Interviewer: The target is an HTH cro/C1-type domain-containing protein from a Chloroflexota bacterium.

Its sequence is: MGVKRQLARPLGRGFPPDFPERLERFREASGLSWRSLATLLGVKPYRLREWRRGAVPNGQHLFALLTLAAALGLRDGVLMQPERDLRRGGGLDRRD

The starting binder is: SNEEERQRRKRILRKQIRGAKRRIGELAKQIQEIMRRIIAVIEAIGSGDASGEELARLEAELMRLMEQLKAAIRPFLAEDRYDSSLEAQLAALD

Here is the predicted structure of the unmutated complex.
Amino acid sequence: MGVKRQLARPLGRGFPPDFPERLERFREASGLSWRSLATLLGVKPYRLREWRRGAVPNGQHLFALLTLAAALGLRDGVLMQPERDLRRGGGLDRRD
Amino acid sequence: SNEEERQRRKRILRKQIRGAKRRIGELAKQIQEIMRRIIAVIEAIGSGDASGEELARLEAELMRLMEQLKAAIRPFLAEDRYDSSLEAQLAALD
């Protein structure tokens, strides 16, 4: 088992494995710099770098991100792809 | 001289960048506060304690806050783009 697999946090069954790609597309479509996105979410830039590498945001951060995306009209079809997520049995809108 | 003019242009750009960053910070605080209010309203709705007229008021407040958030984001994006342009201009003078 390689070191990369040991260092990677498992993506839970319900969390989309393509989230880093969705986050990249969201940032581009929003017109925000990565720094400004971190500022709006109240996180340090290293946190966004980890999400871009496959780390799973905590629920508070994910909710803030989805709220911001909704205000920008970028929630559906960018961060949330329900048809694709249903085919994989998960998605960003899962709640406990 | 050319060097004196270049240094003058750099000083102007740095002042403009400081102003843009100050306004970005002010807008970011406003947006963060609006988002905190949105989260609190959603939690109140999700608690199940509100019904009837109380629930309707919370839902109206949520819609109002979403409109406020949209309205605050527009000037934030404008300042963010302006700051980026100024930083590129400053970098080109090196």

Designer: All structures and binding outcomes here are computed predictions, not assay measurements.

Interviewer: What does I to S at position 42, in the binder's first helix, do?

Designer: It outperforms the start in silico and becomes the incumbent. I42 rests against target F63, and the smaller, polar serine still does. The site may prefer less bulk, but the contacts alone don't explain the gain.

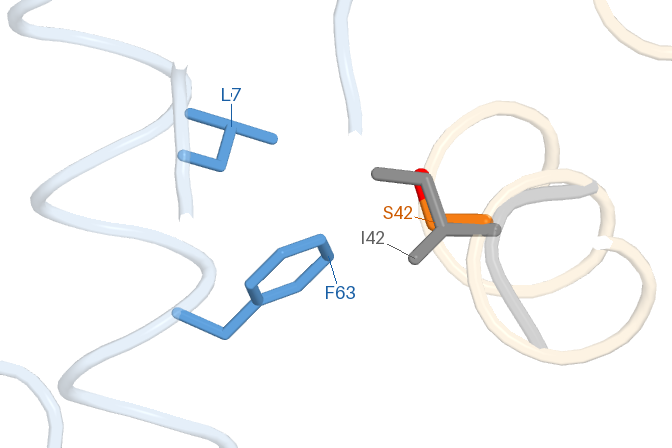
I to S at position 42 near target L7 and F63, with the old binder laid onto the new pose, the old side chain gray, the new one orange and target residues blue. Only one of the repeated predictions is pictured each time, with dashes for its possible hydrogen bonds; the text counts only contacts that most of the models share.

Interviewer: How about A to V at position 28 with L to Q at position 69?

Designer: The pair is computed to be unfavorable and is dropped. In the first helix, A28 only grazes target T39 and L40, while valine sits against T39. In the second, L69 meets target T67 and A71, while glutamine keeps only A71. A polar amide may suit that patch poorly, though neither mutation is tested alone.

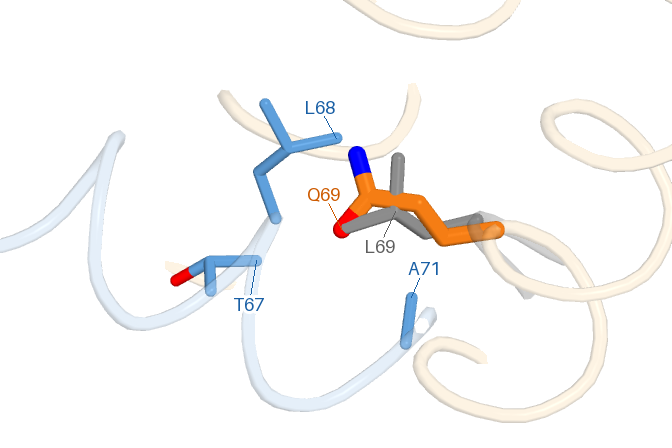
L to Q at position 69, with target T67, L68 and A71.

Interviewer: And L to F at position 62, in the second helix?

Designer: The calculation is indifferent, so leucine stays. L62 has no lasting contact with the target, whereas the larger ring reaches target V3 and Q6, to no evident benefit.

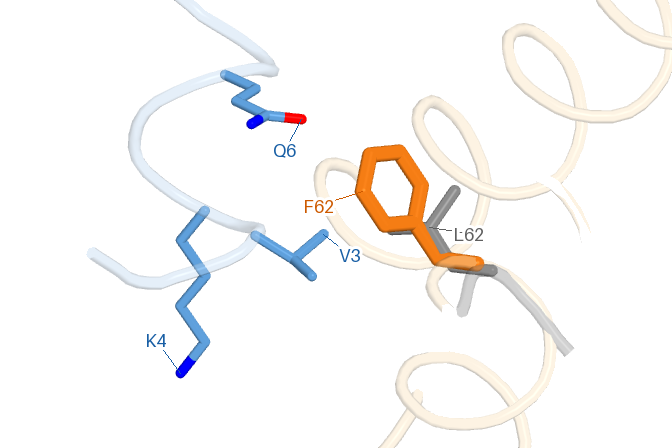
L to F at position 62, with target V3, K4 and Q6.

Interviewer: What comes of G to Y at position 46, in the first helix?

Designer: It ties with the incumbent in silico and isn't kept. Glycine has no regular partner, and tyrosine leans on target Q6. Again, reaching the target's N-terminal stretch seems to add little.

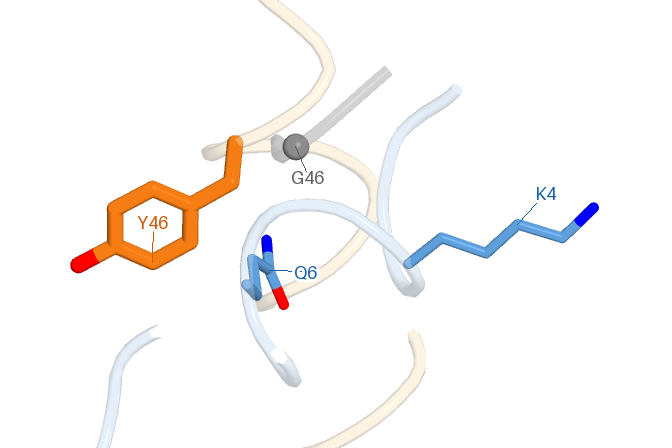
G to Y at position 46, with target K4 and Q6.

Interviewer: What about M to L at position 35 with I to R at position 39?

Designer: This step is favored by the calculation, and both first-helix mutations carry forward. M35 touches target A64, while the branched leucine also reaches T67 and L68. I39 lies against target F63; arginine keeps that contact and adds packing and a hydrogen bond with Q60, despite the like charge of target K4 nearby. A snugger nonpolar fit or arginine's longer reach could be responsible, or both.

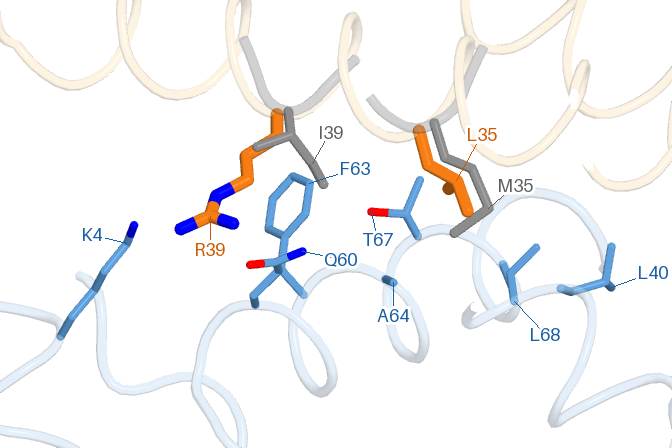
M to L at position 35 and I to R at position 39, with target residues including Q60, F63, A64, T67 and L68.

Interviewer: And A to K at position 72, in the second helix?

Designer: It is computed to be neutral, so alanine remains. Neither residue engages the target consistently. Binder R39 loses its hydrogen bond to target Q60, suggesting that this bond matters little.

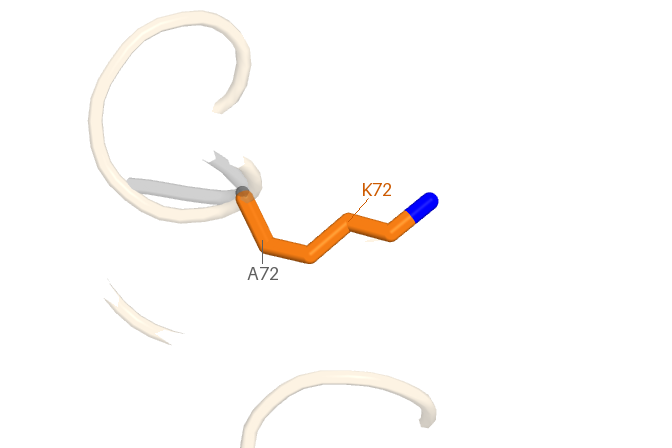
A to K at position 72, with no target residue close enough to draw.

Interviewer: How does S to P at position 42 fare alongside E to R at position 43?

Designer: The variant underperforms in silico and is set aside. Proline loses serine's contact with target F63, and position 43 has no steady partner either way. Proline may disturb the first helix, since it cannot donate a backbone hydrogen bond, but the charge reversal could also contribute.

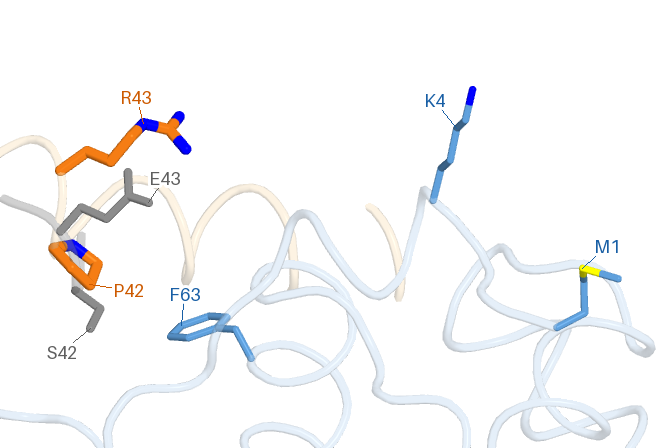
S to P at position 42 and E to R at position 43, with target M1, K4 and F63.

Interviewer: What happens with K to R at position 21, in the first helix?

Designer: That is computed to be favorable, giving a new incumbent. Lysine makes no stable contact, whereas arginine lies against target R35. Both arginines are positive, but their flat guanidinium groups can stack, which may apply here. The gain could also arise elsewhere: binder A28 settles against target T39 and L40, and binder Q32 adds a hydrogen bond to the L40 backbone. Binder R39 loses its bond to target Q60.

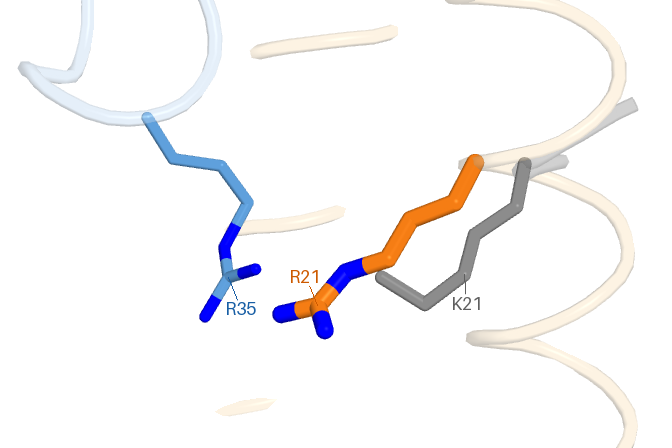
K to R at position 21, with target R35.

Interviewer: And R to Y at position 39?

Designer: The two perform about equally in silico, so arginine stays. Both lie against target Q60 and F63, and with tyrosine, binder L35 also touches target A64. Covering this surface may matter more than carrying a charge.

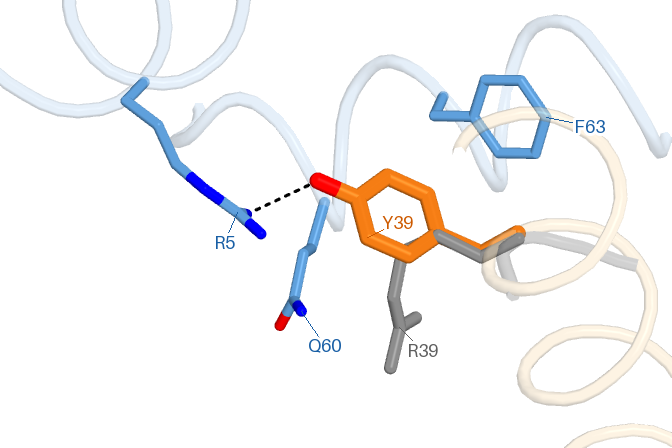
R to Y at position 39 near target R5, Q60 and F63, with the old binder laid onto the new pose.

Interviewer: What about K to I at position 70, in the second helix?

Designer: It is neither favored nor disfavored by the calculation, and lysine is retained. Each touches target A71, so lysine's hydrocarbon stem probably supplies what isoleucine would.

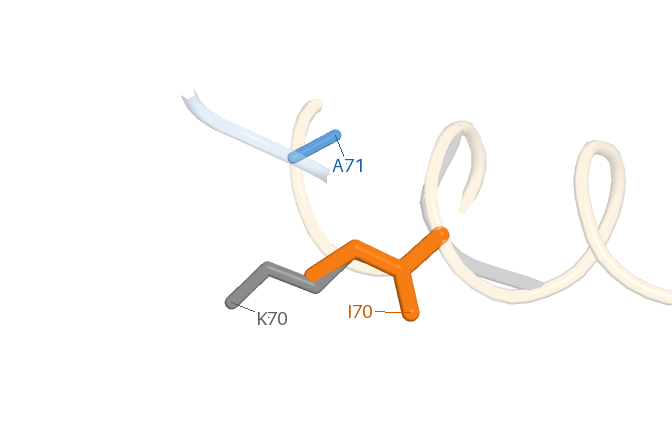
K to I at position 70, with target A71.

Interviewer: And I to L at position 73, a turn further along?

Designer: The mutation is computed to make little difference and isn't adopted. Both isomers nestle against target L68 and L72, a greasy patch that appears to accept either branching pattern.

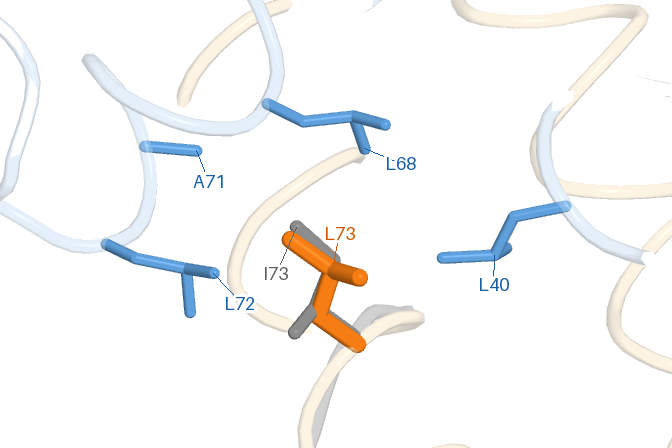
I to L at position 73, with target L40, L68, A71 and L72.

Interviewer: How does I to V at position 24, in the first helix, compare?

Designer: It is disfavored by the calculation, so isoleucine stays. I24 just brushes target S36 and T39, and the shorter valine loses even that. Binder R21 also stops resting on target R35, and binder A28 leaves target L40. New salt bridges from binder D83 and E87 to R35 don't compensate. The extra methyl group may help seat this stretch of helix.

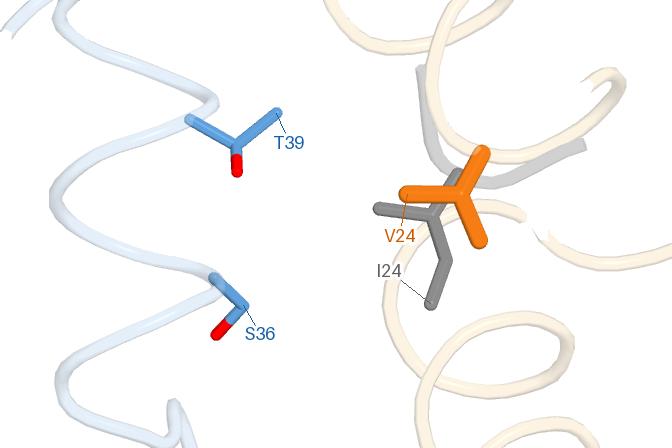
I to V at position 24, with target S36 and T39.

Interviewer: What of R to K at position 21 with F to A at position 76?

Designer: Together they come out level in silico, and the incumbent stands. Lysine stays near the charge of target R35 without resting against it. In the second helix, F76 covers target L32, S36 and L40, while alanine keeps only L40. Binder Q32 trades its bond to the L40 backbone for contact with target G42, and binder L35 shifts from target L68 to A64. These contacts don't readily explain the tie, given arginine's earlier advantage.

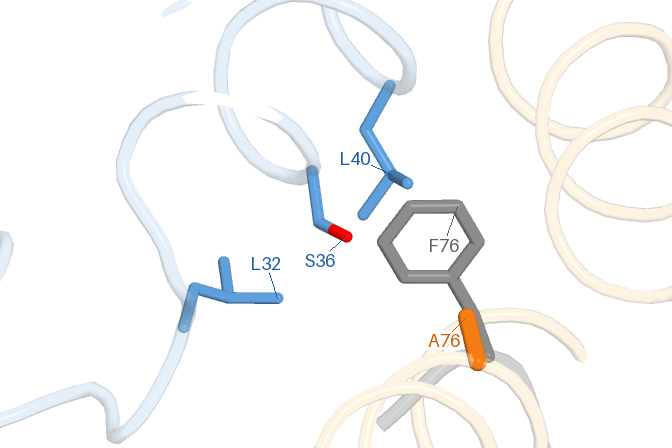
F to A at position 76, with target L32, S36 and L40.

Interviewer: And Q to R at position 32, in the first helix?

Designer: This step is computed to be neutral, leaving glutamine in place. Q32 hydrogen-bonds to the backbone of target T39 and L40. Arginine keeps the T39 bond and lies along target L40 and G42, apparently an even exchange.

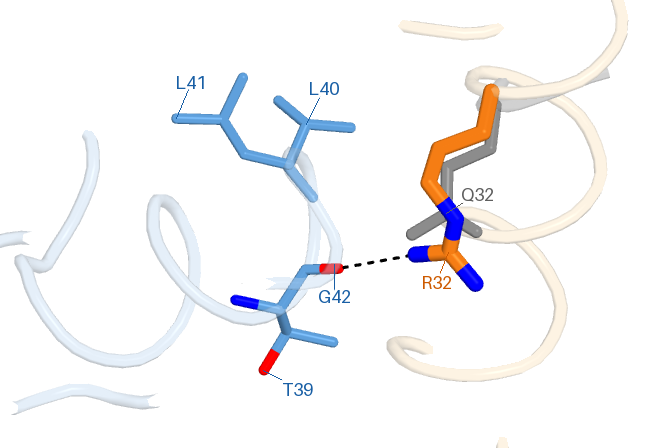
Q to R at position 32, with target T39, L40, L41 and G42.

Interviewer: What about M to H at position 66 with F to H at position 76?

Designer: In silico, this second-helix pair underperforms, and neither is kept. M66 sits against target A70 and A71, while histidine merely skims T67. H76 keeps target S36 and L40 but loses L32. Binder Q32 loses its bond to the L40 backbone, although binder D83 gains a salt bridge to target R35. Polar rings probably suit these nonpolar patches less well, but the cost can't be assigned to either one.

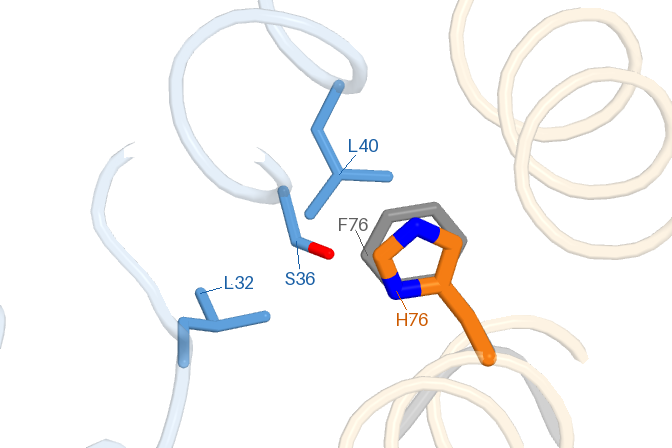
F to H at position 76, with target L32, S36 and L40.

Interviewer: And I to E at position 38, in the first helix?

Designer: It is computed to be strongly unfavorable and is rejected. I38 fits against target F63 and T67. With glutamate, the binder can't be placed reliably, so its contacts are unknown. A likely cause is the cost of burying a charge against a largely nonpolar surface.

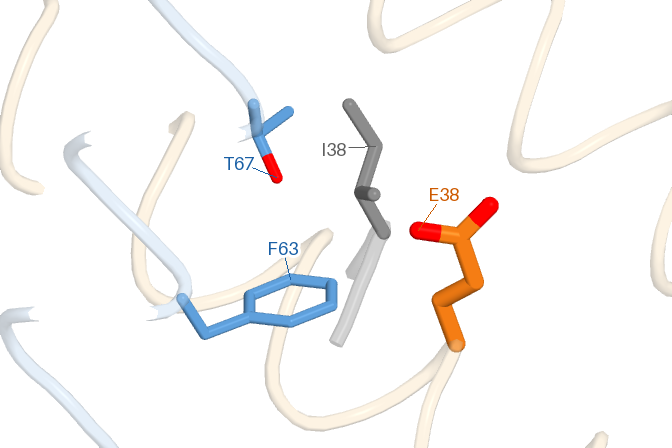
I to E at position 38 near target F63 and T67, with the variant laid onto the earlier design's pose.

Interviewer: Which design comes out best overall?

Designer: The one combining K to R at position 21, M to L at position 35, I to R at position 39 and I to S at position 42. It far outperforms the start in silico, and its interface is predicted with confidence.

Its sequence is: SNEEERQRRKRILRKQIRGARRRIGELAKQIQEILRRIRAVSEAIGSGDASGEELARLEAELMRLMEQLKAAIRPFLAEDRYDSSLEAQLAALD

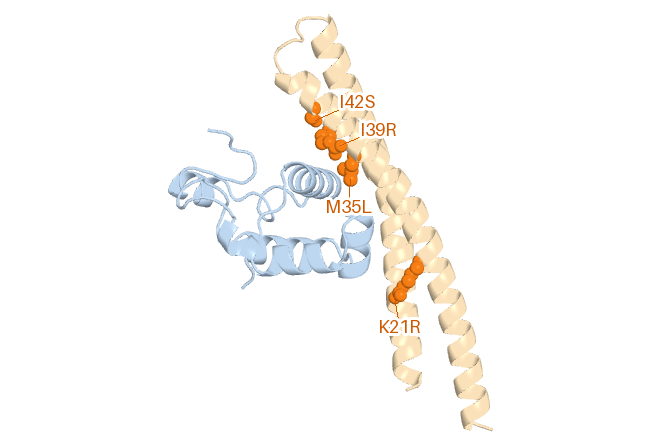
The whole final complex, with the target pale blue, the binder pale orange and side chains that differ from the start as orange spheres.

Interviewer: So what does this target want from a binder?

Designer: The predictions favor a largely nonpolar face across two helices. On the first, binder L35 and I38 cover target F63, T67 and L68, binder A28 and I31 meet target L40, and position 24 prefers isoleucine to valine. On the second, binder M66, L69 and I73 cover the target's surface from T67 to L72, with leucine also acceptable at 73. Binder F76 and L77 meet target L32, though the ring may be dispensable.

Around that face, they favor serine over isoleucine at binder position 42 and arginine over lysine at 21, and accept arginine or tyrosine at 39. Binder Q32 donates hydrogen bonds to the target's backbone, a role arginine can partly fill, and binder D80 bonds to target S33 and S36.

Above all, the predictions argue against glutamate at binder position 38. Paired mutations suggest, less firmly, avoiding proline at 42 and polar replacements at 66 and 69. Extra contacts near the target's N-terminus bring no predicted gain, and salt bridges to target R35 don't rescue variants that lose packing.